HipB is a bacterial antitoxin and helix-turn-helix transcriptional regulator, here from Pseudomonadota. Its site for this nanobody was a patch of helices and adjoining loops, with hydrophobic side chains bordered by polar and charged ones.

Target sequence: MSRHVLITSAQLSLEFQAARRALGLTQADIGARIGLSQSRVSHLELHPEQLSAEQLLAWCAVLGLELSIGKRGTAASAPAATDW

Starting nanobody: EVQLVESGGGLVQPGGSLRLSCAASGFAIGSITTAWYRQAPGKGRELVAGIDKSGETDYADSVKGRFTISRDNAKNTLYLQMNSLRPEDTAVYYCAALLLRVRRAKLYIHWGQGTLVTVSS

Folding the sequences together gives this model.
Amino acid sequence: MSRHVLITSAQLSLEFQAARRALGLTQADIGARIGLSQSRVSHLELHPEQLSAEQLLAWCAVLGLELSIGKRGTAASAPAATDW
Amino acid sequence: EVQLVESGGGLVQPGGSLRLSCAASGFAIGSITTAWYRQAPGKGRELVAGIDKSGETDYADSVKGRFTISRDNAKNTLYLQMNSLRPEDTAVYYCAALLLRVRRAKLYIHWGQGTLVTVSS
Repeated sequence: MSRHVLITSAQLSLEFQAARRALGLTQADIGARIGLSQSRVSHLELHPEQLSAEQLLAWCAVLGLELSIGKRGTAASAPAATDW
Repeated sequence: EVQLVESGGGLVQPGGSLRLSCAASGFAIGSITTAWYRQAPGKGRELVAGIDKSGETDYADSVKGRFTISRDNAKNTLYLQMNSLRPEDTAVYYCAALLLRVRRAKLYIHWGQGTLVTVSS
């Protein structure tokens, strides 16, 4: 539900596994939707660093996940509440 | 508009070979992931083989070593060479194009109409 900052491929692997399970999908279901065998999906779910950019986007689309790109270390502080 | 037209299906004896073709229009065959699926009577569609933008291929375990996916960019055509056919390969075979819709990042599969392969003596 919340957005996550992804630093490592292991974090991405865990996010993919959790999202897939939350949707009740098998690895074969993922594969059928993105054109990969179940055995290839099983491998890539544990090693998402091996995904092409195209495959990564397709995988996120199947899982209902959104990738965001932002500048590191630029999270704006909330403006101070103005009275009014 | 995307169109996929399969051909090459038919009746073949066990151990035989067959080559399926899928003529694509509305997109370049090498620009997206394309794949072959099949649907046997009373079962869901399953992946048979896929080929991605870079030309990397992937196969269901049940067909690995017997089937070969390929494409010809000049003819805008996807192929499936099926060797050592078995009765369990009997199915309607579908060509498919994987389309990532940029808006909302939705994945859509465009299907051909299918071609029947029957493996029987």

Nothing was tested at the bench: all structures and effects on binding were computed. Residues are numbered sequentially along each chain, without an antibody numbering scheme.

At the start, the binder's CDR3 supplied hydrophobic contacts: L98 lay against target I34, L100 against L57, L107 against I34 and A58, and I109 against R33. In CDR2, K53 formed a salt bridge with target E54, and D58 hydrogen-bonded to target S37. Framework Y37 hydrogen-bonded to the backbone of target A32, while L47 covered the target loop from G35 to S37. Each step changed the template, meaning the best design so far.

## Step 1: T33V and A105L

The T33V, A105L variant was predicted to perform worse than the template. Binder T33 had only grazed target I34, and A105 had grazed target A61. The variant could not be placed reliably on the target, so contacts did not explain the loss.

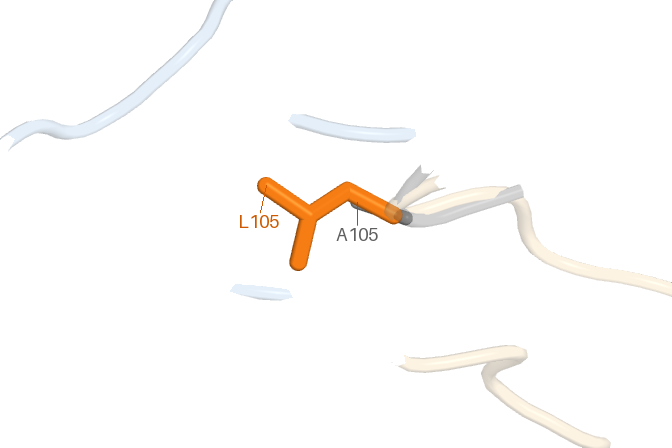
A105L is shown with the old side chain gray and the new one orange; target residues, blue in other close-ups, are too distant to appear. These views use one predicted model apiece and draw its polar contacts as dashes; the text counts only contacts that most of the models share.

## Step 2: S54R and L107I

S54R with L107I was a predicted improvement and became the template. Binder position 54 made no lasting target contact before or after. I107 kept the packing against target A58 but gave up I34, so the contacts offered no clear reason for the gain.

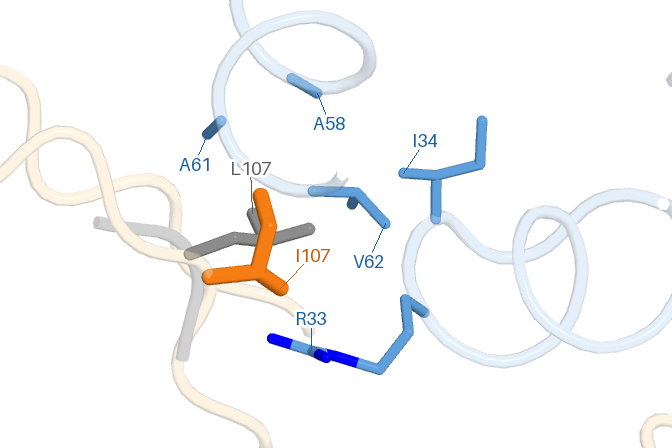
L107I is shown among target R33, I34, A58, A61 and V62.

## Step 3: L98W and A105V

With L98W and A105V, the complex was expected to form far less readily. No dependable binding arrangement emerged. Tryptophan may have been too bulky for leucine's place against target I34, though the valine, replacing an alanine near target A61, could have contributed.

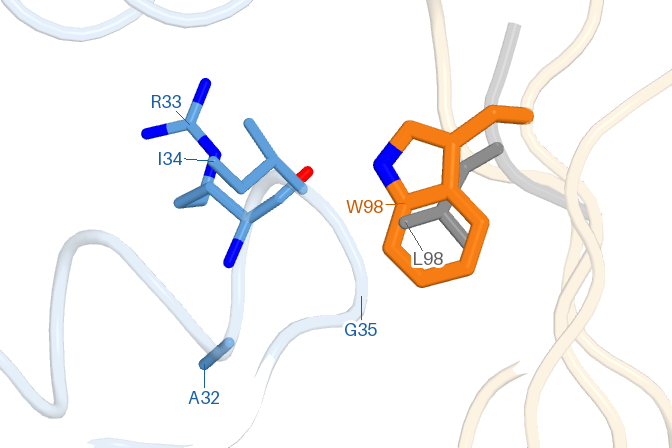
L98W is overlaid on the template's pose beside target A32, R33, I34 and G35.

## Step 4: G30N and L98D

The G30N, L98D variant performed worse than the template in the predictions, and its placement was uncertain. Binder G30 had no persistent target contact, whereas L98 rested on target I34. The cost of burying a charged aspartate against that hydrophobic side chain was a plausible cause.

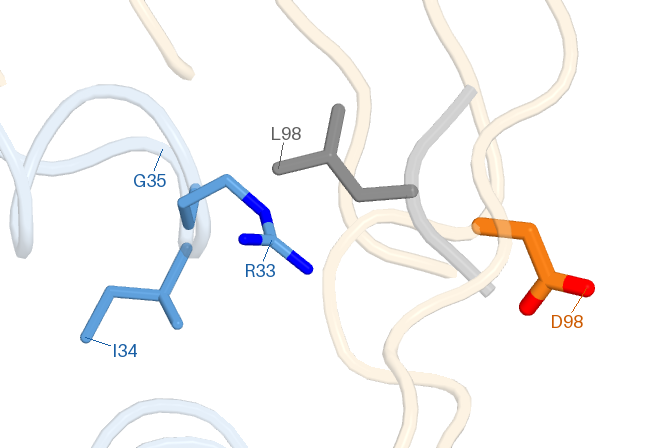
L98D is shown beside target R33, I34 and G35.

## Step 5: D58E and A105M

D58E with A105M was a large computed regression, with no reliable pose. Binder D58 had fitted against target L36, S37 and R40, hydrogen-bonding to the serine's backbone and side chain. Glutamate keeps the charge, but its extra carbon may have spoiled that geometry. The effect of methionine at 105 could not be separated out.

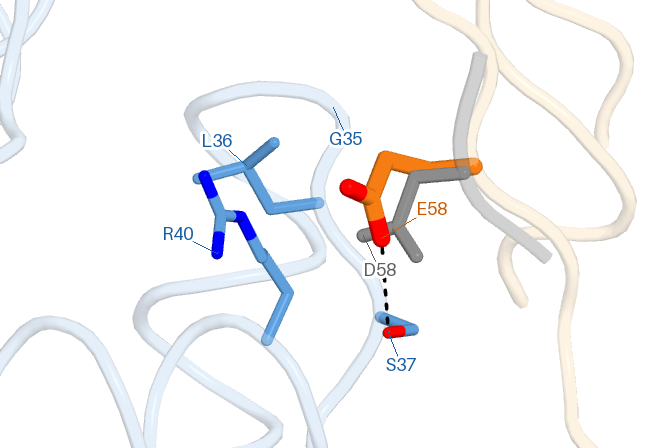
D58E is shown with target G35, L36, S37 and R40.

## Step 6: L98W and L100T

After L98W and L100T, the complex was predicted to form much less readily, and its geometry was unresolved. The binder's leucines had covered target I34 and L57. Enlarging one while making the other smaller and more polar probably disrupted the hydrophobic fit.

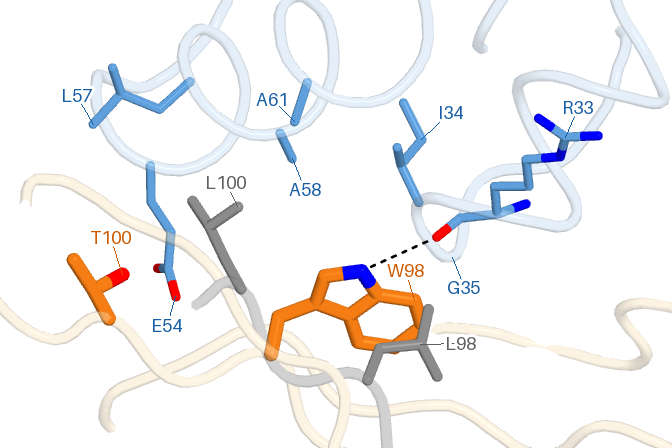
L98W and L100T are shown with target residues including I34, L57 and A58.

## Step 7: K53H and K106Y

The K53H, K106Y variant fared worse than the template when modelled. Binder H53 packed against target E54 and hydrogen-bonded to it, but lysine's salt bridge was gone. Position 106 brushed target A61 either way, which pointed to the lost charge pairing, since histidine is mostly uncharged at neutral pH.

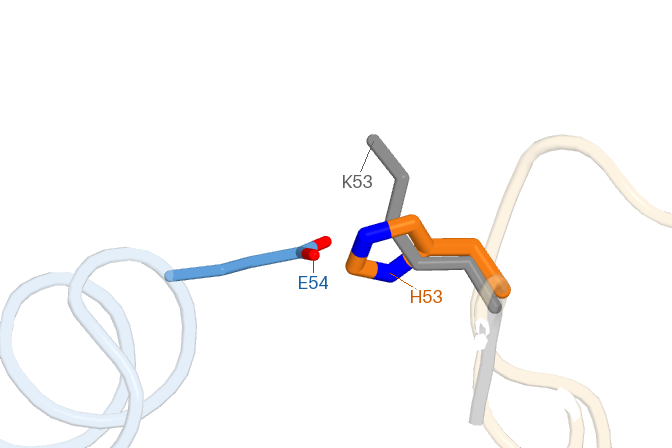
K53H is shown beside target E54.

## Step 8: L98D and A105L

L98D with A105L brought a large predicted setback, and no trustworthy pose. Aspartate again replaced the binder's hydrophobic partner for target I34. The drop exceeded that in step 4, suggesting that the accompanying change also mattered.

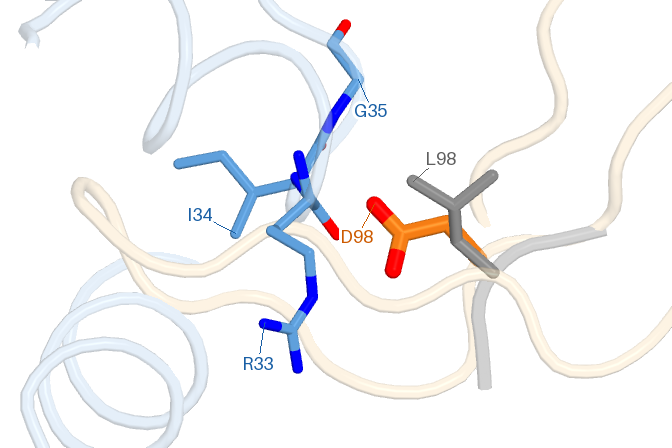
L98D is superimposed on the template's pose near target R33, I34 and G35.

## Step 9: D58Y and I109Y

With D58Y and I109Y, the complex was expected to form far less readily, and the binder found no convincing position. Binder I109 only skimmed target A32 and R33 in this template. The likelier problem was at 58, where a large aromatic ring could hardly reproduce aspartate's hydrogen bonding to target S37.

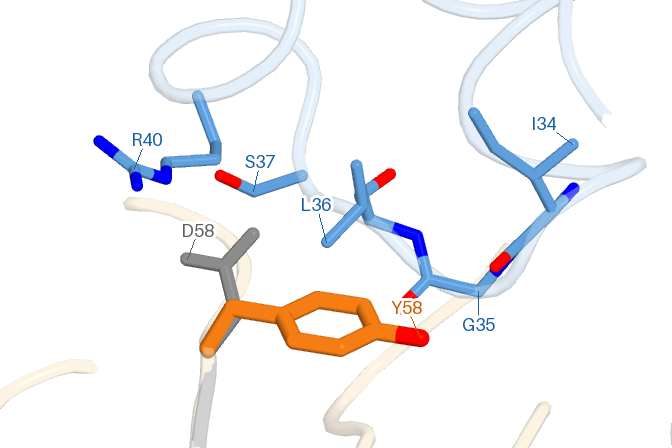
D58Y is laid onto the template's pose beside target I34, G35, L36, S37 and R40.

## Step 10: T33P and L100E

The T33P, L100E variant was predicted to perform far worse than the template. Without a reliable pose, either change was suspect. Proline could have distorted CDR1 near target I34, and glutamate put a charge where leucine had met hydrophobic target L57.

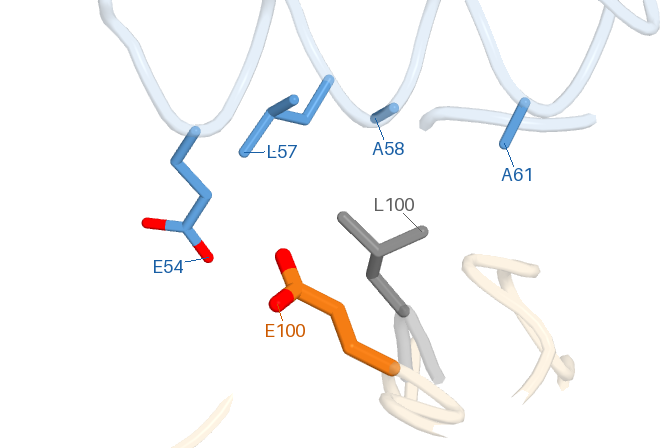
L100E is shown with target E54, L57, A58 and A61.

## Step 11: I32L and I107V

I32L with I107V made essentially no predicted difference, and the template was retained. Binder position 32 had no stable target contact in either form. V107 sat against target A58 as isoleucine had, so the missing carbon appeared dispensable.

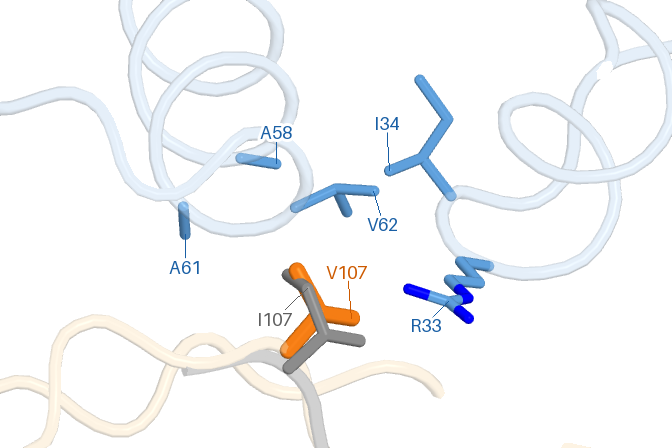
I107V is shown among target R33, I34, A58, A61 and V62.

## Step 12: D52G and L100I

Given D52G and L100I, the modelled complex formed less readily. Glycine removed binder D52's faint contact with target Q55, while I100 packed against target E54 and A58 instead of L57. Isoleucine branches closer to the backbone than leucine, so shape may have mattered, as may glycine's added flexibility.

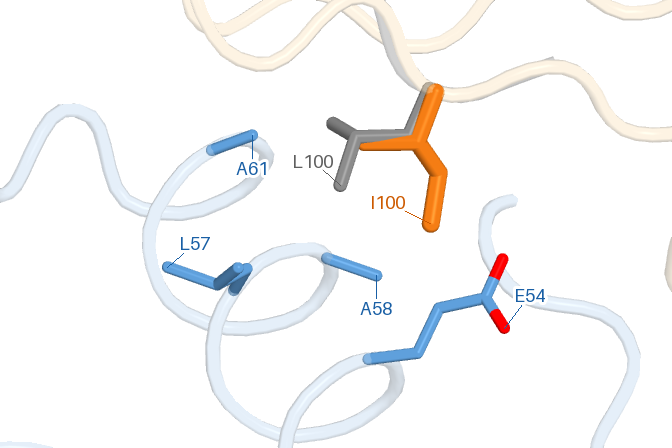
L100I is shown beside target E54, L57, A58 and A61.

## Step 13: G50P and L98I

The G50P, L98I variant was computed to do worse than the template. Binder I98 still met target I34, and P50 pressed against target G35, which glycine had only brushed. However, binder D58 lost its packing with target L36 and R40, suggesting that proline may have shifted CDR2.

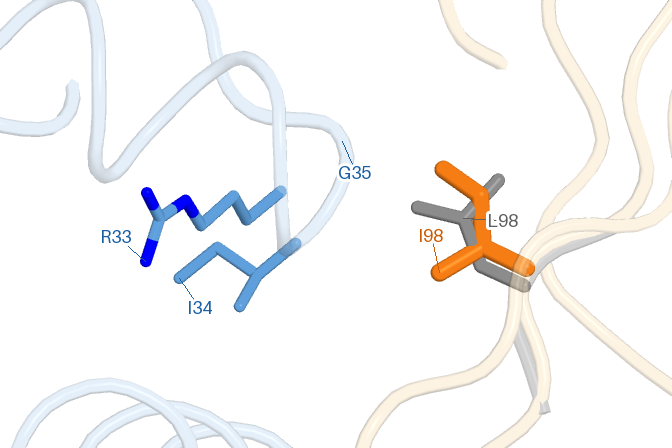
L98I is shown with target R33, I34 and G35.

## Step 14: T33I and A105L

T33I with A105L was a predicted regression. As in step 1, binder residues lightly touching target I34 and A61 became more hydrophobic, and no clear pose resulted. Both steps included A105L, so the responsible position remained unknown.

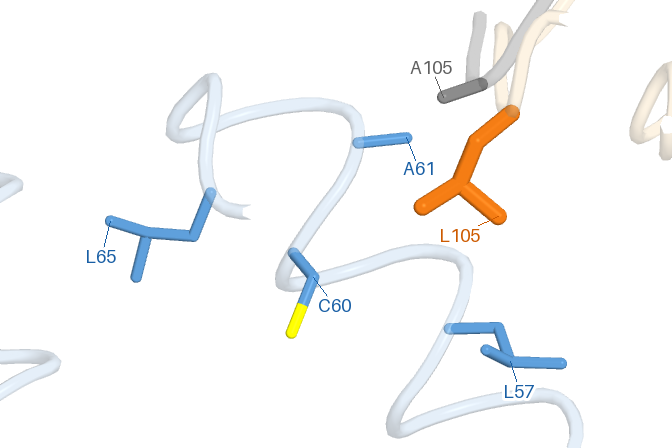
A105L is shown near target L57, C60, A61 and L65.

## Step 15: Y59H and A105W

With Y59H and A105W, the complex was expected to form more readily, and both changes entered the template. Binder position 59 kept its slight contact with target S37. Where alanine had grazed only target A61, W105 also reached lightly to L57, L65 and L67. Its broad ring spanning this hydrophobic patch was the likelier source of the gain.

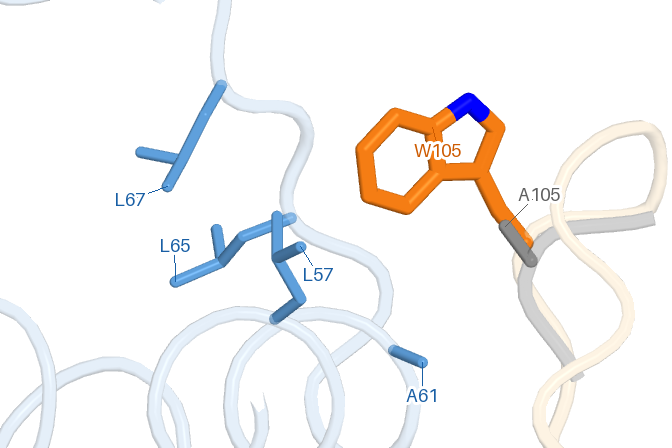
A105W is shown with target L57, A61, L65 and L67.

## Step 16: T33L and K53L

The T33L, K53L variant performed far worse than the template in the predictions. Binder L53 lost both the packing and the salt bridge with target E54. L33 merely brushed target I34 and G35, and binder I109 lost packing against target R33. As in step 7, losing the positive charge probably hurt, though position 33 may have shared the blame.

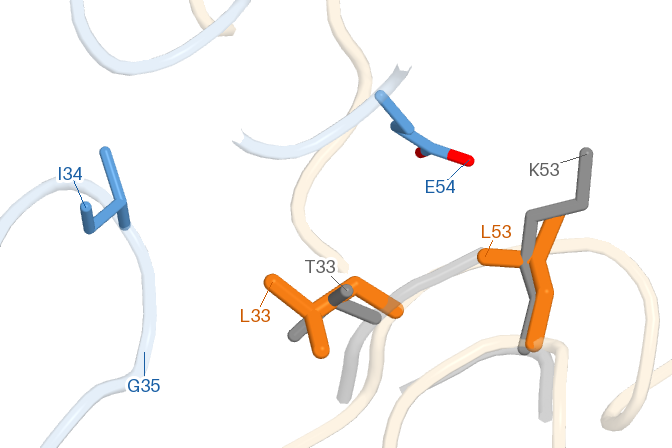
T33L and K53L are shown with target I34, G35 and E54.

## Step 17: L99E and V102L

L99E with V102L was a computed improvement and was carried forward. Binder position 99 made no consistent target contact before or after. L102 reached target L57, which the shorter valine had not, and this added hydrophobic packing plausibly explained the gain.

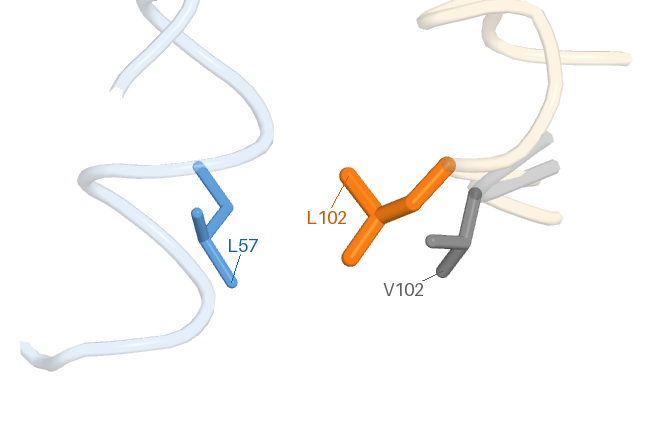
V102L is shown beside target L57.

## Step 18: L98F and W105L

After L98F and W105L, the complex was predicted to form far less readily. In this template, binder W105 lay against target L57, C60, A61, E66 and L67; leucine failed to reach E66 and L67. F98 spread from target I34 onto R33 and G35, and binder L47 gained packing with target S37. Meanwhile, binder K53 and L102 lost their packing with target E54 and L57, respectively. The binder may have tilted toward one side of the site at the other's expense.

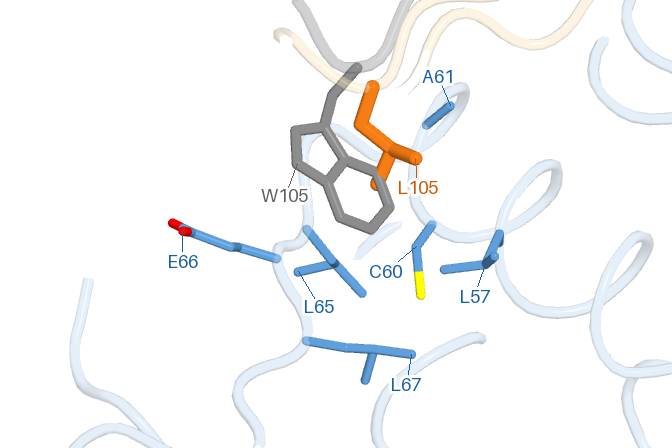
W105L is shown with target L57, C60, A61, L65, E66 and L67.

## The resulting design

The best design came from step 17 and carried S54R, Y59H, L99E, V102L, A105W and L107I. It was predicted to be far better than the start, with moderate confidence in its modelled interface.

Final sequence: EVQLVESGGGLVQPGGSLRLSCAASGFAIGSITTAWYRQAPGKGRELVAGIDKRGETDHADSVKGRFTISRDNAKNTLYLQMNSLRPEDTAVYYCAALELRLRRWKIYIHWGQGTLVTVSS

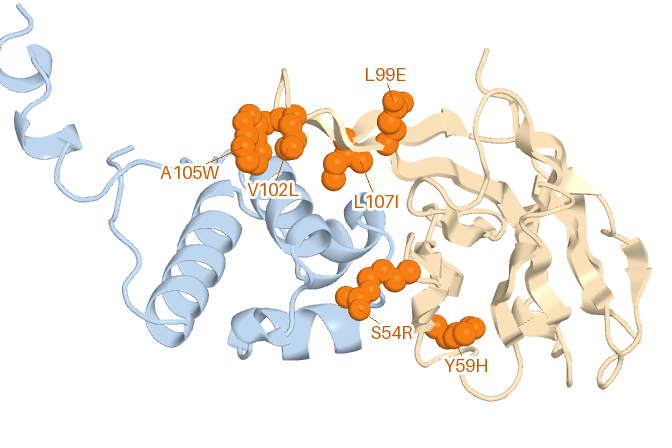
The whole complex is shown with the target pale blue, the binder pale orange and the side chains that differ from the start as orange spheres.

Because changes came in pairs, preferences at single positions remained inferences. The predictions favored a hydrophobic CDR3 face with particular shapes: leucine at 98 against target I34, leucines at 100 and 102 around target L57, and isoleucine or valine at 107 against target A58. At 105 they favored tryptophan, broad enough to span the target helix around A61 and the loop at E66 and L67.

Around that face, they favored a positive lysine at binder position 53 for target E54 and a short aspartate at 58 for target S37. The framework added contacts from positions never varied: Y37 with target A32, L47 with target G35 and L36, and D61 hydrogen-bonding to target S39.

The predictions argued against acidic residues at binder positions 98 and 100, aromatic bulk at 98, longer side chains at 58 and loss of the charge at 53. Variants that replaced T33, put proline at 50, or even swapped leucine for isoleucine at 98 or 100 were also disfavored.